The target is a DnaJ domain-containing protein from Bacilli.

Target sequence: MNNTEFYDRLGVSKNASPDEIKKAYRKLSKKYHPDINKDPGAEDKYKEVQEAYETLSDPQKRSAYYQYGPA

Starting antibody Fv, with heavy (HC) and light (LC) chains each numbered sequentially: VH: EVQLVESGPALVKPTQTLTLTCSFSGFSLSTSNLGISWIRQPPGKALEWLALINLDEEYPYITYSSSLKTRLTISKDTSKSQVVLTMTNMDPVDTATYYCAREFRDEDTRRPGFDLWGRGTLVTVSS VL: QPVLTQPPSASGTPGQRVTISCSGSSSNKNVIGISWYQQVPGTAPKLLIYGDSKRHSGVPDRFSGSKSATSASLAISGLQSEDEADYYCAAVYGGSSVTFVFGGGTKLTVL

The two are predicted to dock like this:
């Protein structure tokens, strides 16, 4: 029904623009970067943020995510 | 009232390009969980999925069978309620009944099915 | 491309329960869902089951679908002579792009 998981990972609405998605990705990527953040779970968050961005920043992958949900 | 109709040539020579048209009617073209696929079946053999294009204007999506993707192009013209498949470099092994089918996606789970099928059109590839 | 394997044939007598299996490669972990189709010879396929176990509108409840970690099954209870047909499973796979794969089909004979 609502495939919002990847948008939630980036802290954006499902109607977010490409620029909003990119801005959120850059902020969260810096926050969880393994060279900077040594907290337990930071690496997993970094990977989750990257997966969300890779999907939502490519129009074809974003459309597949909308149509079918997370694989 | 709700239907899909395939049209195209019955005979094609080897190396030629096949063009098939799926004309659909009786369902909404608004943004929905609908798409159109092409699926073929050689005589006496299994169904083989070829390609899908969704009907959603906001979130367009096209996908192809991995083994045939270099030979296939699918497109739509929503103003004509048509989906077109082209398949290049036809060979006698491509002789099959070609179906267009409507793909729907469940609103809750997003899991798809082909819930409406055309009657199919036989394409024979012969030297 | 992934392969879906079905037994090439199955049989039963009227009133019996018959199952048809559908199994894929164990390396294909991105299965989004399984659907099942009935094809009477000379006709287009007809959707029976989608989303692993959900019956399409108008399909009798004697048709049921199930899925385990390694395979999927179509069950037909109360077998009737008109159930004699070819049956296909299909899987939808995620990954780099969404793809659909049909099984090889099972010819069901009602004895």
């Amino acid at each position: 029904m609502n495939n919002t998981e990847f948008y939630d990972r980036l802290g954006v609405s499902k109607n977010a623009s490409p620029d909003e998605i990119k801005k959120a990705y850059r902020k969260l990527s810096k926050k969880y970067h393994p060279d900077i953040n040594k907290d337990p779970g930071a690496e997993d968050k970094y990977k989750e943020v990257q997966e969300a961005y890779e999907t939502l920043s490519d129009p074809q992958k974003r459309s597949a995510y909308y149509q079918y949900g997370p694989a | 009232e709700v239907q899909l109709v395939e049209s195209g040539p019955a005979l094609v020579k080897p190396t030629q390009t096949l063009t098939l048209t799926c004309s659909f009617s009786g369902f909404s073209l608004s943004t929905s969980n609908l798409g159109i696929s092409w699926i073929r079946q050689p005589p006496g053999k299994a169904l083989e999925w070829l390609a899908l294009i969704n009907l959603d204007e906001e979130y367009p999506y096209i996908t192809y069978s991995s083994s045939l993707k270099t030979r296939l192009t699918i497109s739509k013209d929503t103003s004509k309620s048509q989906v077109v498949l082209t398949m290049t470099n036809m060979d006698p092994v491509d002789t099959a009944t070609y179906y267009c089918a409507r793909e729907f996606r469940d609103e809750d789970t997003r899991r798809p099915g082909f819930d409406l099928w055309g009657r199919g059109t036989l394409v024979t590839v012969s030297s | 491309q992934p392969v879906l394997t079905q037994p090439p044939s199955a049989s039963g007598t009227p009133g019996q329960r018959v199952t048809i299996s559908c199994s894929g490669s164990s390396s294909n972990k991105n299965v989004i869902g399984i659907s099942w189709y009935q094809q009477v010879p000379g006709t287009a396929p007809k959707l029976l089951i989608y989303g692993d176990s959900k019956r399409h509108s108008g399909v009798p409840d004697r048709f049921s679908g199930s899925k385990s970690a390694t395979s999927a099954s179509l069950a037909i209870s109360g077998l009737q002579s008109e159930d004699e047909a070819d049956y296909y499973c299909a899987a939808v796979y995620g990954g780099s792009s969404v793809t659909f794969v049909f099984g090889g089909g099972t010819k069901l004979t009602v004895l």

All structures and outcomes here come from computed predictions, and no affinity has been measured.

Problem: In CDR-H3, HC P112 rests against target Y68. What does the swap HC P112→E do?

Solution: Predicted binding is greatly reduced, and the swap is dropped. The variant cannot be placed reliably on the target. Glutamate probably brings a charge to a spot where the tyrosine ring needs a nonpolar neighbour.

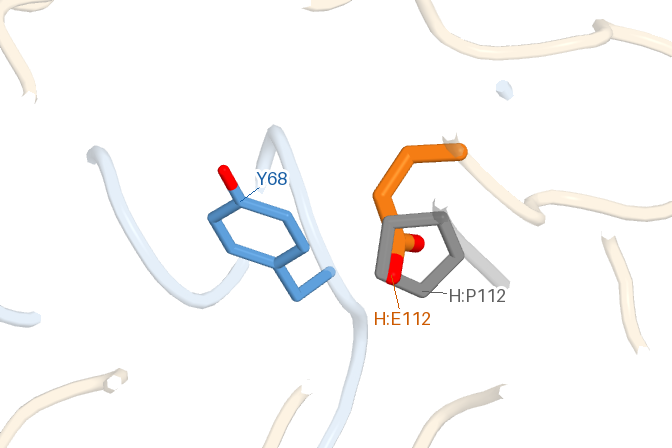
HC P112→E beside target Y68, with the old side chain in gray, the new one in orange and target residues in blue. The close-ups each come from a single predicted structure, whose polar contacts are dashed; only those that persist from model to model count as bonds in the text.

Problem: HC Y61 in CDR-H2 lies against target Q60, S63, A64 and Y68, while HC R110 in CDR-H3 meets target M1 and Y68. How does HC Y61→D with HC R110→H fare?

Solution: This is a much poorer predicted binder, with no dependable bound structure. Replacing a broad aromatic ring with a short acid plausibly uncovers the target helix, though the trial cannot separate the two swaps.

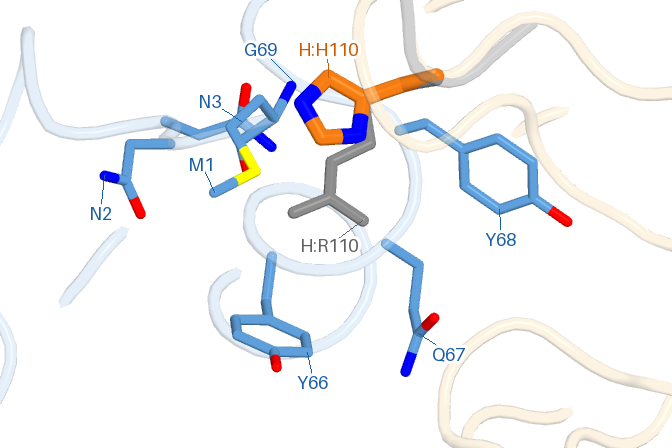
HC R110→H, overlaid on the earlier design's pose, near target M1, Q67 and Y68.

Problem: HC N54 in CDR-H2 grazes target Q67, and HC D108 in CDR-H3 forms a backbone-to-backbone hydrogen bond with target M1. What follows from HC N54→S and HC D108→N?

Solution: Predicted binding is essentially unchanged, so the starting design stays. HC S54 still only grazes target Q67, and HC N108 makes no lasting contact. The lost bond to the target's N-terminus appears to be worth little.

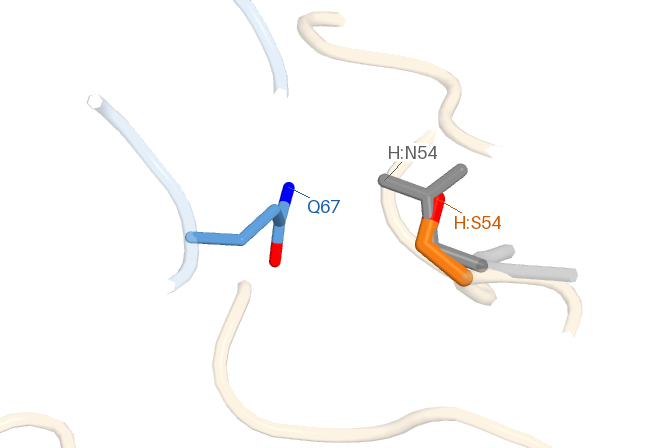
HC N54→S beside target Q67.

Problem: HC N33 in CDR-H1 has no consistent target contact, whereas HC E103 in CDR-H3 both touches and hydrogen-bonds to target Y68. What happens with HC N33→D and HC E103→S?

Solution: The pair is predicted to be highly deleterious, leaving the binding position uncertain. Serine may be too short to reach target Y68 as glutamate does, but the new charge at HC 33 could also be responsible.

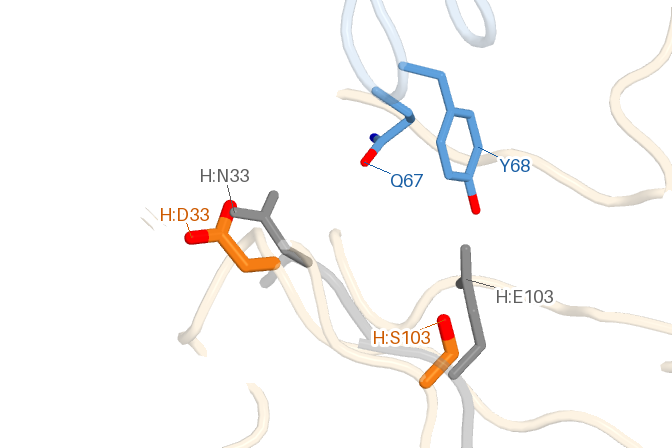
HC E103→S and HC N33→D, with target Q67 and Y68.

Problem: LC G94 in CDR-L3 just brushes A71, the target's last residue. What is the effect of LC G94→R?

Solution: Predicted binding is stronger, and this becomes the best design so far. The arginine lies along target A64, P70 and A71 and hydrogen-bonds to the backbone of target G69. Nearby, HC R105 trades a hydrogen bond to the target Q67 backbone for one to target Y68, and HC E103 no longer presses against that ring. The gain likely comes from a long side chain reaching the target's tail, with a positive charge that suits backbone oxygens.

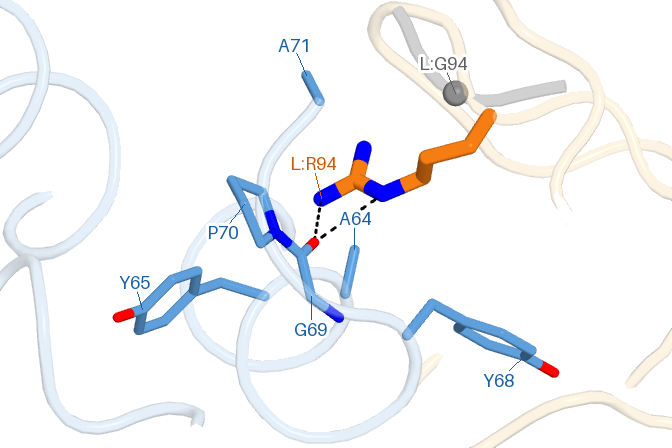
LC G94→R among target A64, G69, P70 and A71.

Problem: HC E107 in CDR-H3 has only a faint contact with target M1. With LC R94 in place, what does HC E107→Q do?

Solution: The swap is predicted to be neutral and is not kept. Glutamine has no regular contact with the target, which suggests that the charge at this peripheral position matters little.

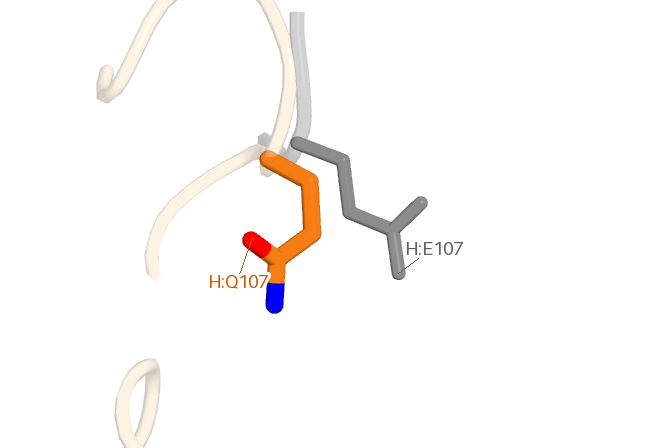
HC E107→Q, with no target residue near enough to be drawn.

Problem: HC Y59 in CDR-H2 leans on target S63 and Y66 and has a backbone hydrogen bond with target Q67. HC D108 bonds to the target M1 backbone. How do HC Y59→E and HC D108→W compare with the best design so far?

Solution: Predicted binding is far weaker, and no trustworthy complex emerges. Glutamate would be a poor substitute for a ring lying against target Y66, although the bulky tryptophan might also disturb CDR-H3.

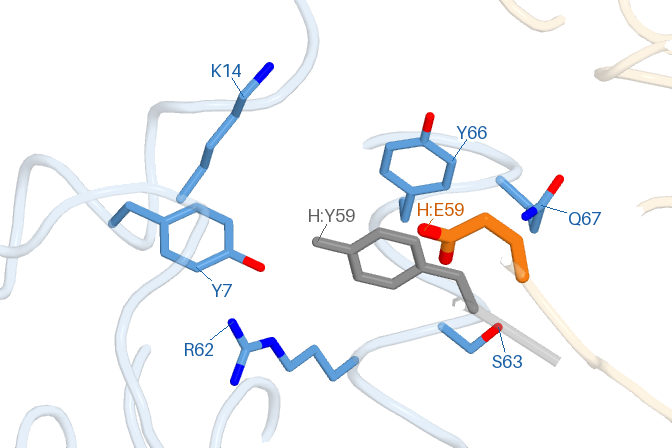
HC Y59→E near target S63, Y66 and Q67.

Problem: HC P60 in CDR-H2 makes a backbone hydrogen bond with target S63, and HC Y61 covers target Q60, S63, A64 and Y68. What comes of HC P60→R with HC Y61→H?

Solution: Together they are predicted to be severely damaging, and the antibody has no well-defined position on the target. Losing proline may loosen the loop, while histidine offers a smaller, more polar ring than tyrosine. Either could account for the result.

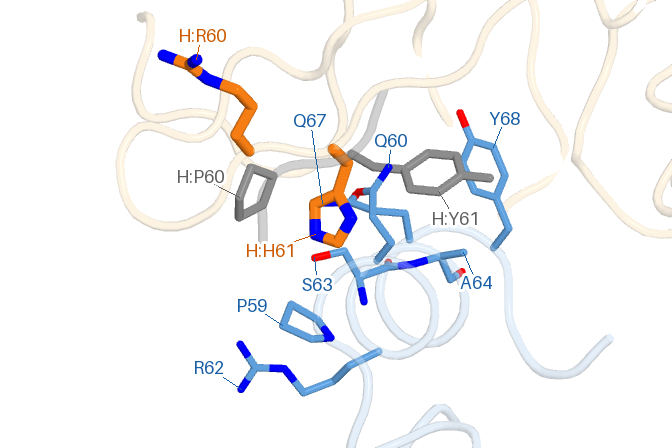
HC P60→R and HC Y61→H, overlaid on the earlier design's pose, near target P59, Q60, S63 and A64.

Problem: HC Y59 contacts target S63, Y66 and Q67. What does HC Y59→L do by itself?

Solution: It gives a poorer predicted binder. Leucine still meets target Y66 and has a backbone hydrogen bond with target S63, but the position's bond with target Q67 disappears, as does the one from HC D56. Nonpolar bulk seems to replace only part of what the flat aromatic ring provides.

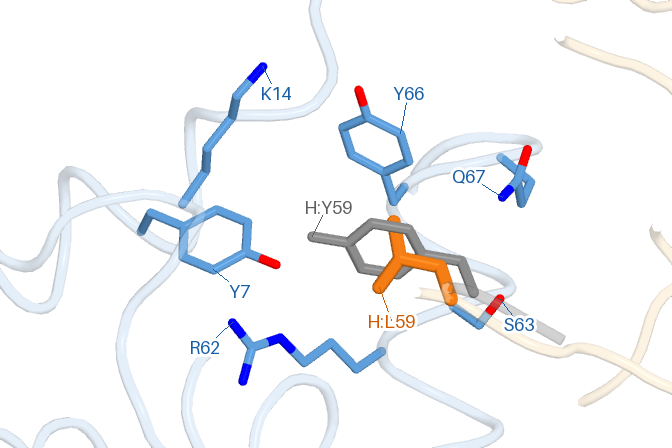
HC Y59→L near target S63, Y66 and Q67.

Problem: HC S32 in CDR-H1 skims target Y66 and Q67, and HC Y61 spans the target helix from Q60 to Y68. What is the result of HC S32→A with HC Y61→H?

Solution: Predicted binding is sharply reduced, with no reliable arrangement of the complex. Histidine at HC 61 has now accompanied a large loss alongside two different swaps. That makes it the likelier cause, although it has not been tested alone.

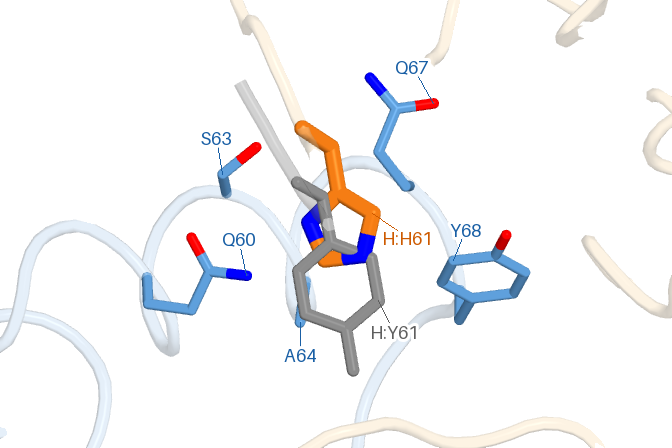
HC Y61→H near target Q60, S63, A64 and Y68.

Problem: LC R94 touches target A64, P70 and A71 and bonds to the target G69 backbone. What happens with LC R94→D?

Solution: The swap is predicted to be strongly deleterious, so arginine stays. Aspartate contacts only target A71, and HC R105 loses its hydrogen bond to target Y68. The short acid cannot donate a side-chain hydrogen bond to a backbone oxygen, and it may be repelled by the carboxylate that ends the modelled target chain.

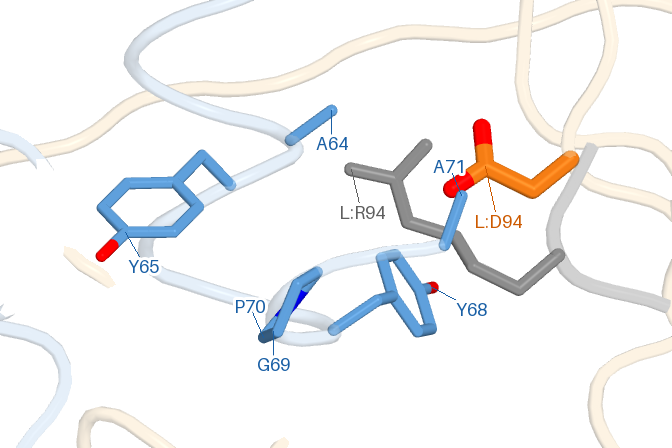
LC R94→D among target A64, G69, P70 and A71.

Problem: HC Y59 sits against target S63 and Y66 and bonds with target Q67, while LC V31 in CDR-L1 has no sustained target contact. How do HC Y59→N and LC V31→I fare?

Solution: Predicted binding is much weaker. HC N59 has backbone hydrogen bonds with target S63 and Q67 and still touches target Y66, while LC I31 stays clear. HC E103 and LC F100 gain contact with target Y68, and LC V98 replaces LC R94 against target A64, but HC R105 loses its bond to target Y68. These contacts do not readily explain so large a drop. The missing ring at HC 59 is a plausible cause, given the leucine result.

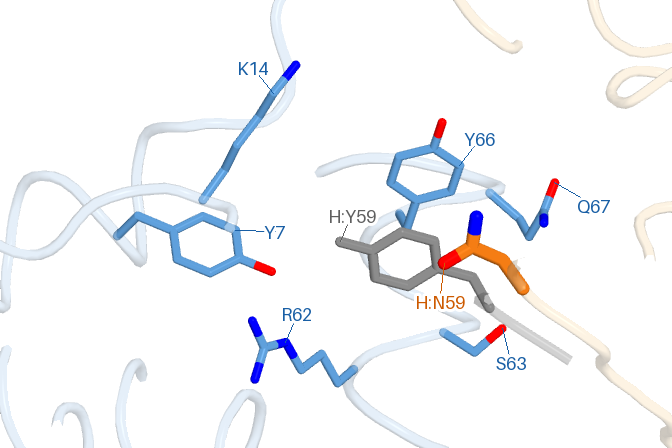
HC Y59→N near target S63, Y66 and Q67.

Problem: In CDR-H2, HC N54 lightly touches target Q67 and HC E58 lightly touches target R62. What do HC N54→F and HC E58→S bring?

Solution: Predicted binding is improved, and both swaps enter the best design so far. HC F54 settles against target Q67 and Y68, while HC S58 has no stable contact. Target Q67 gains a backbone hydrogen bond with HC S32 and contact with HC R110, but loses its bonds with HC D56 and HC Y59. HC Y61 also moves off target S63. The phenyl ring may fill space that asparagine and serine left open, though neither swap is tested alone.

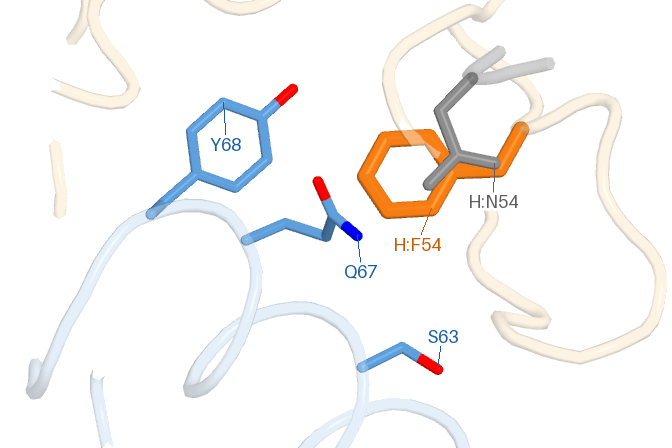
HC N54→F beside target S63, Q67 and Y68.

Problem: In this updated design, HC Y61 rests on target Q60 and A64. What does HC Y61→E do alone?

Solution: It makes a far poorer predicted binder, for which no convincing complex is found. This single swap shows how sensitive the position is. Together with the aspartate and histidine trials, it suggests that this face of the helix needs a large, mostly nonpolar ring.

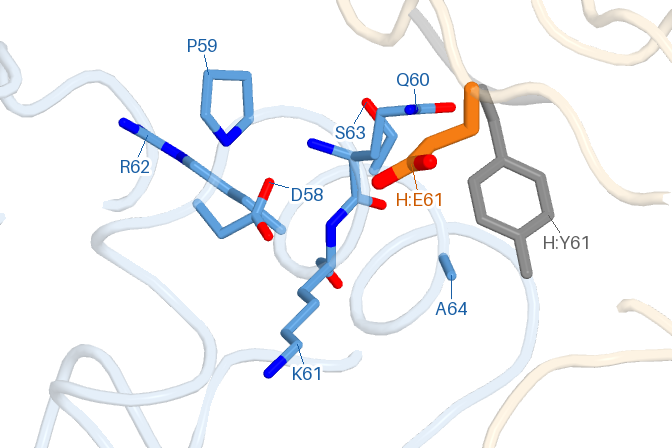
HC Y61→E, overlaid on the earlier design's pose, near target Q60, S63 and A64.

Problem: HC D108 is linked to target M1 through their backbones. What is the effect of HC D108→V?

Solution: The swap is predicted to be tolerated, with no real gain, and aspartate is retained. Valine only brushes target M1. As in the trial with asparagine, the bond seems dispensable, perhaps because the target's N-terminus is flexible.

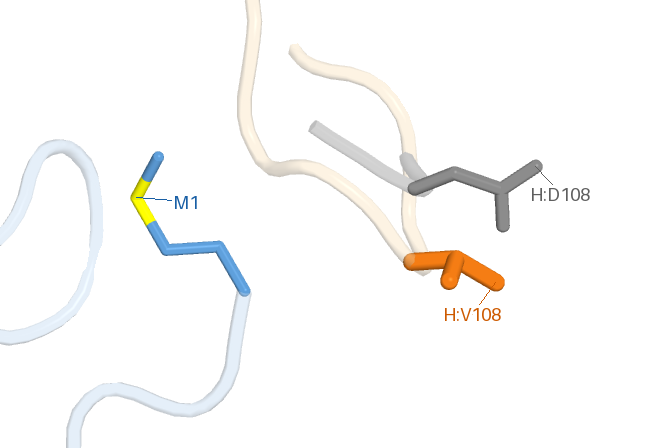
HC D108→V beside target M1.

Problem: HC R110 now lies against target Q67 and hydrogen-bonds to it. What happens when HC R110→G removes the side chain?

Solution: Predicted binding is about unchanged, and the best design so far stands. Glycine makes only glancing contact with target M1 and Q67. HC E107 gains a backbone-to-backbone bond with target M1, and LC R94 leaves target A64. The arginine apparently contributes little, or the loop's rearrangement makes up for it.

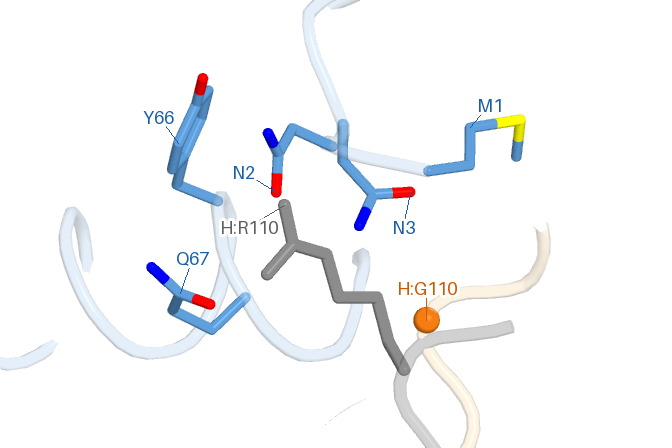
HC R110→G near target M1 and Q67.

Problem: HC R110 bonds to target Q67, and HC P112 rests against target Y68. How does HC R110→G fare when paired with HC P112→I?

Solution: The combination is predicted to be advantageous, and both swaps are kept. HC I112 holds the contact with target Y68, while HC G110 just grazes target M1. New contacts join HC L34 to target Q67, HC F54 to target S63 and HC Y61 to target Y68. HC S32 and HC R105 each lose a hydrogen bond with target Q67, and HC R105 stops leaning on target Y68. Since glycine alone is neutral, isoleucine likely supplies the gain, at least with glycine present. Its branched hydrocarbon probably suits the tyrosine ring better than proline, and far better than glutamate.

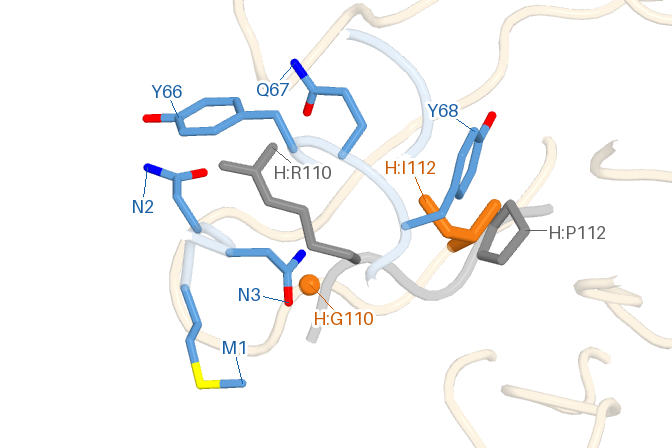
HC R110→G and HC P112→I near target M1, Q67 and Y68.

The best design overall carries LC G94→R with HC N54→F, E58→S, R110→G and P112→I. It is a far better predicted binder than the starting design, and its interface is modelled with confidence.

Final design: VH: EVQLVESGPALVKPTQTLTLTCSFSGFSLSTSNLGISWIRQPPGKALEWLALIFLDESYPYITYSSSLKTRLTISKDTSKSQVVLTMTNMDPVDTATYYCAREFRDEDTGRIGFDLWGRGTLVTVSS VL: QPVLTQPPSASGTPGQRVTISCSGSSSNKNVIGISWYQQVPGTAPKLLIYGDSKRHSGVPDRFSGSKSATSASLAISGLQSEDEADYYCAAVYRGSSVTFVFGGGTKLTVL

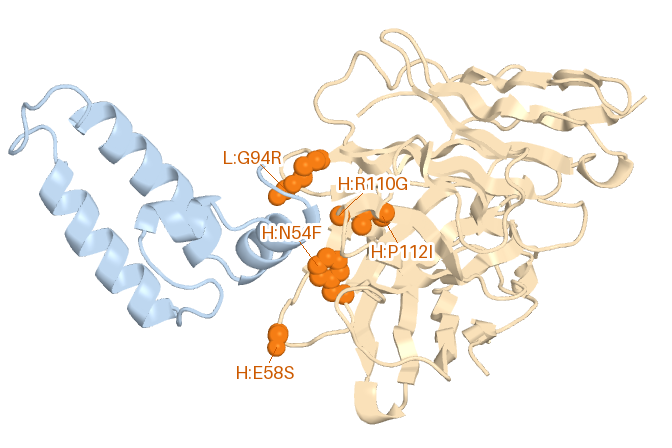
The whole final complex, with the target in pale blue, the binder in pale orange and the side chains that differ from the start as orange spheres.

The predictions favor a binder that covers the target helix from P59 to Y68 and reaches the tail beyond it. Target Y68 is the centre, surrounded by the aromatic and aliphatic side chains of HC F54, HC Y61, HC I112, LC I32 and LC V98, with a hydrogen bond from HC E103. Along the helix, the predictions favor tyrosine at both HC 59 and HC 61, while HC P60 and HC I62 make backbone hydrogen bonds with target S63 and Q60. Target Q67 is held by HC L34, F54 and R105. At the tail, they favor the long, positive hydrogen-bond donor arginine at LC 94.

The predictions argue against acids at HC 61, HC 112 and LC 94, and against giving up either CDR-H2 tyrosine. HC P60 and HC E103 are safest left alone, though each was changed only alongside another swap. HC 107, 108 and 110, near the target's N-terminus, each tolerate some swaps, but changing them individually brings no predicted gain.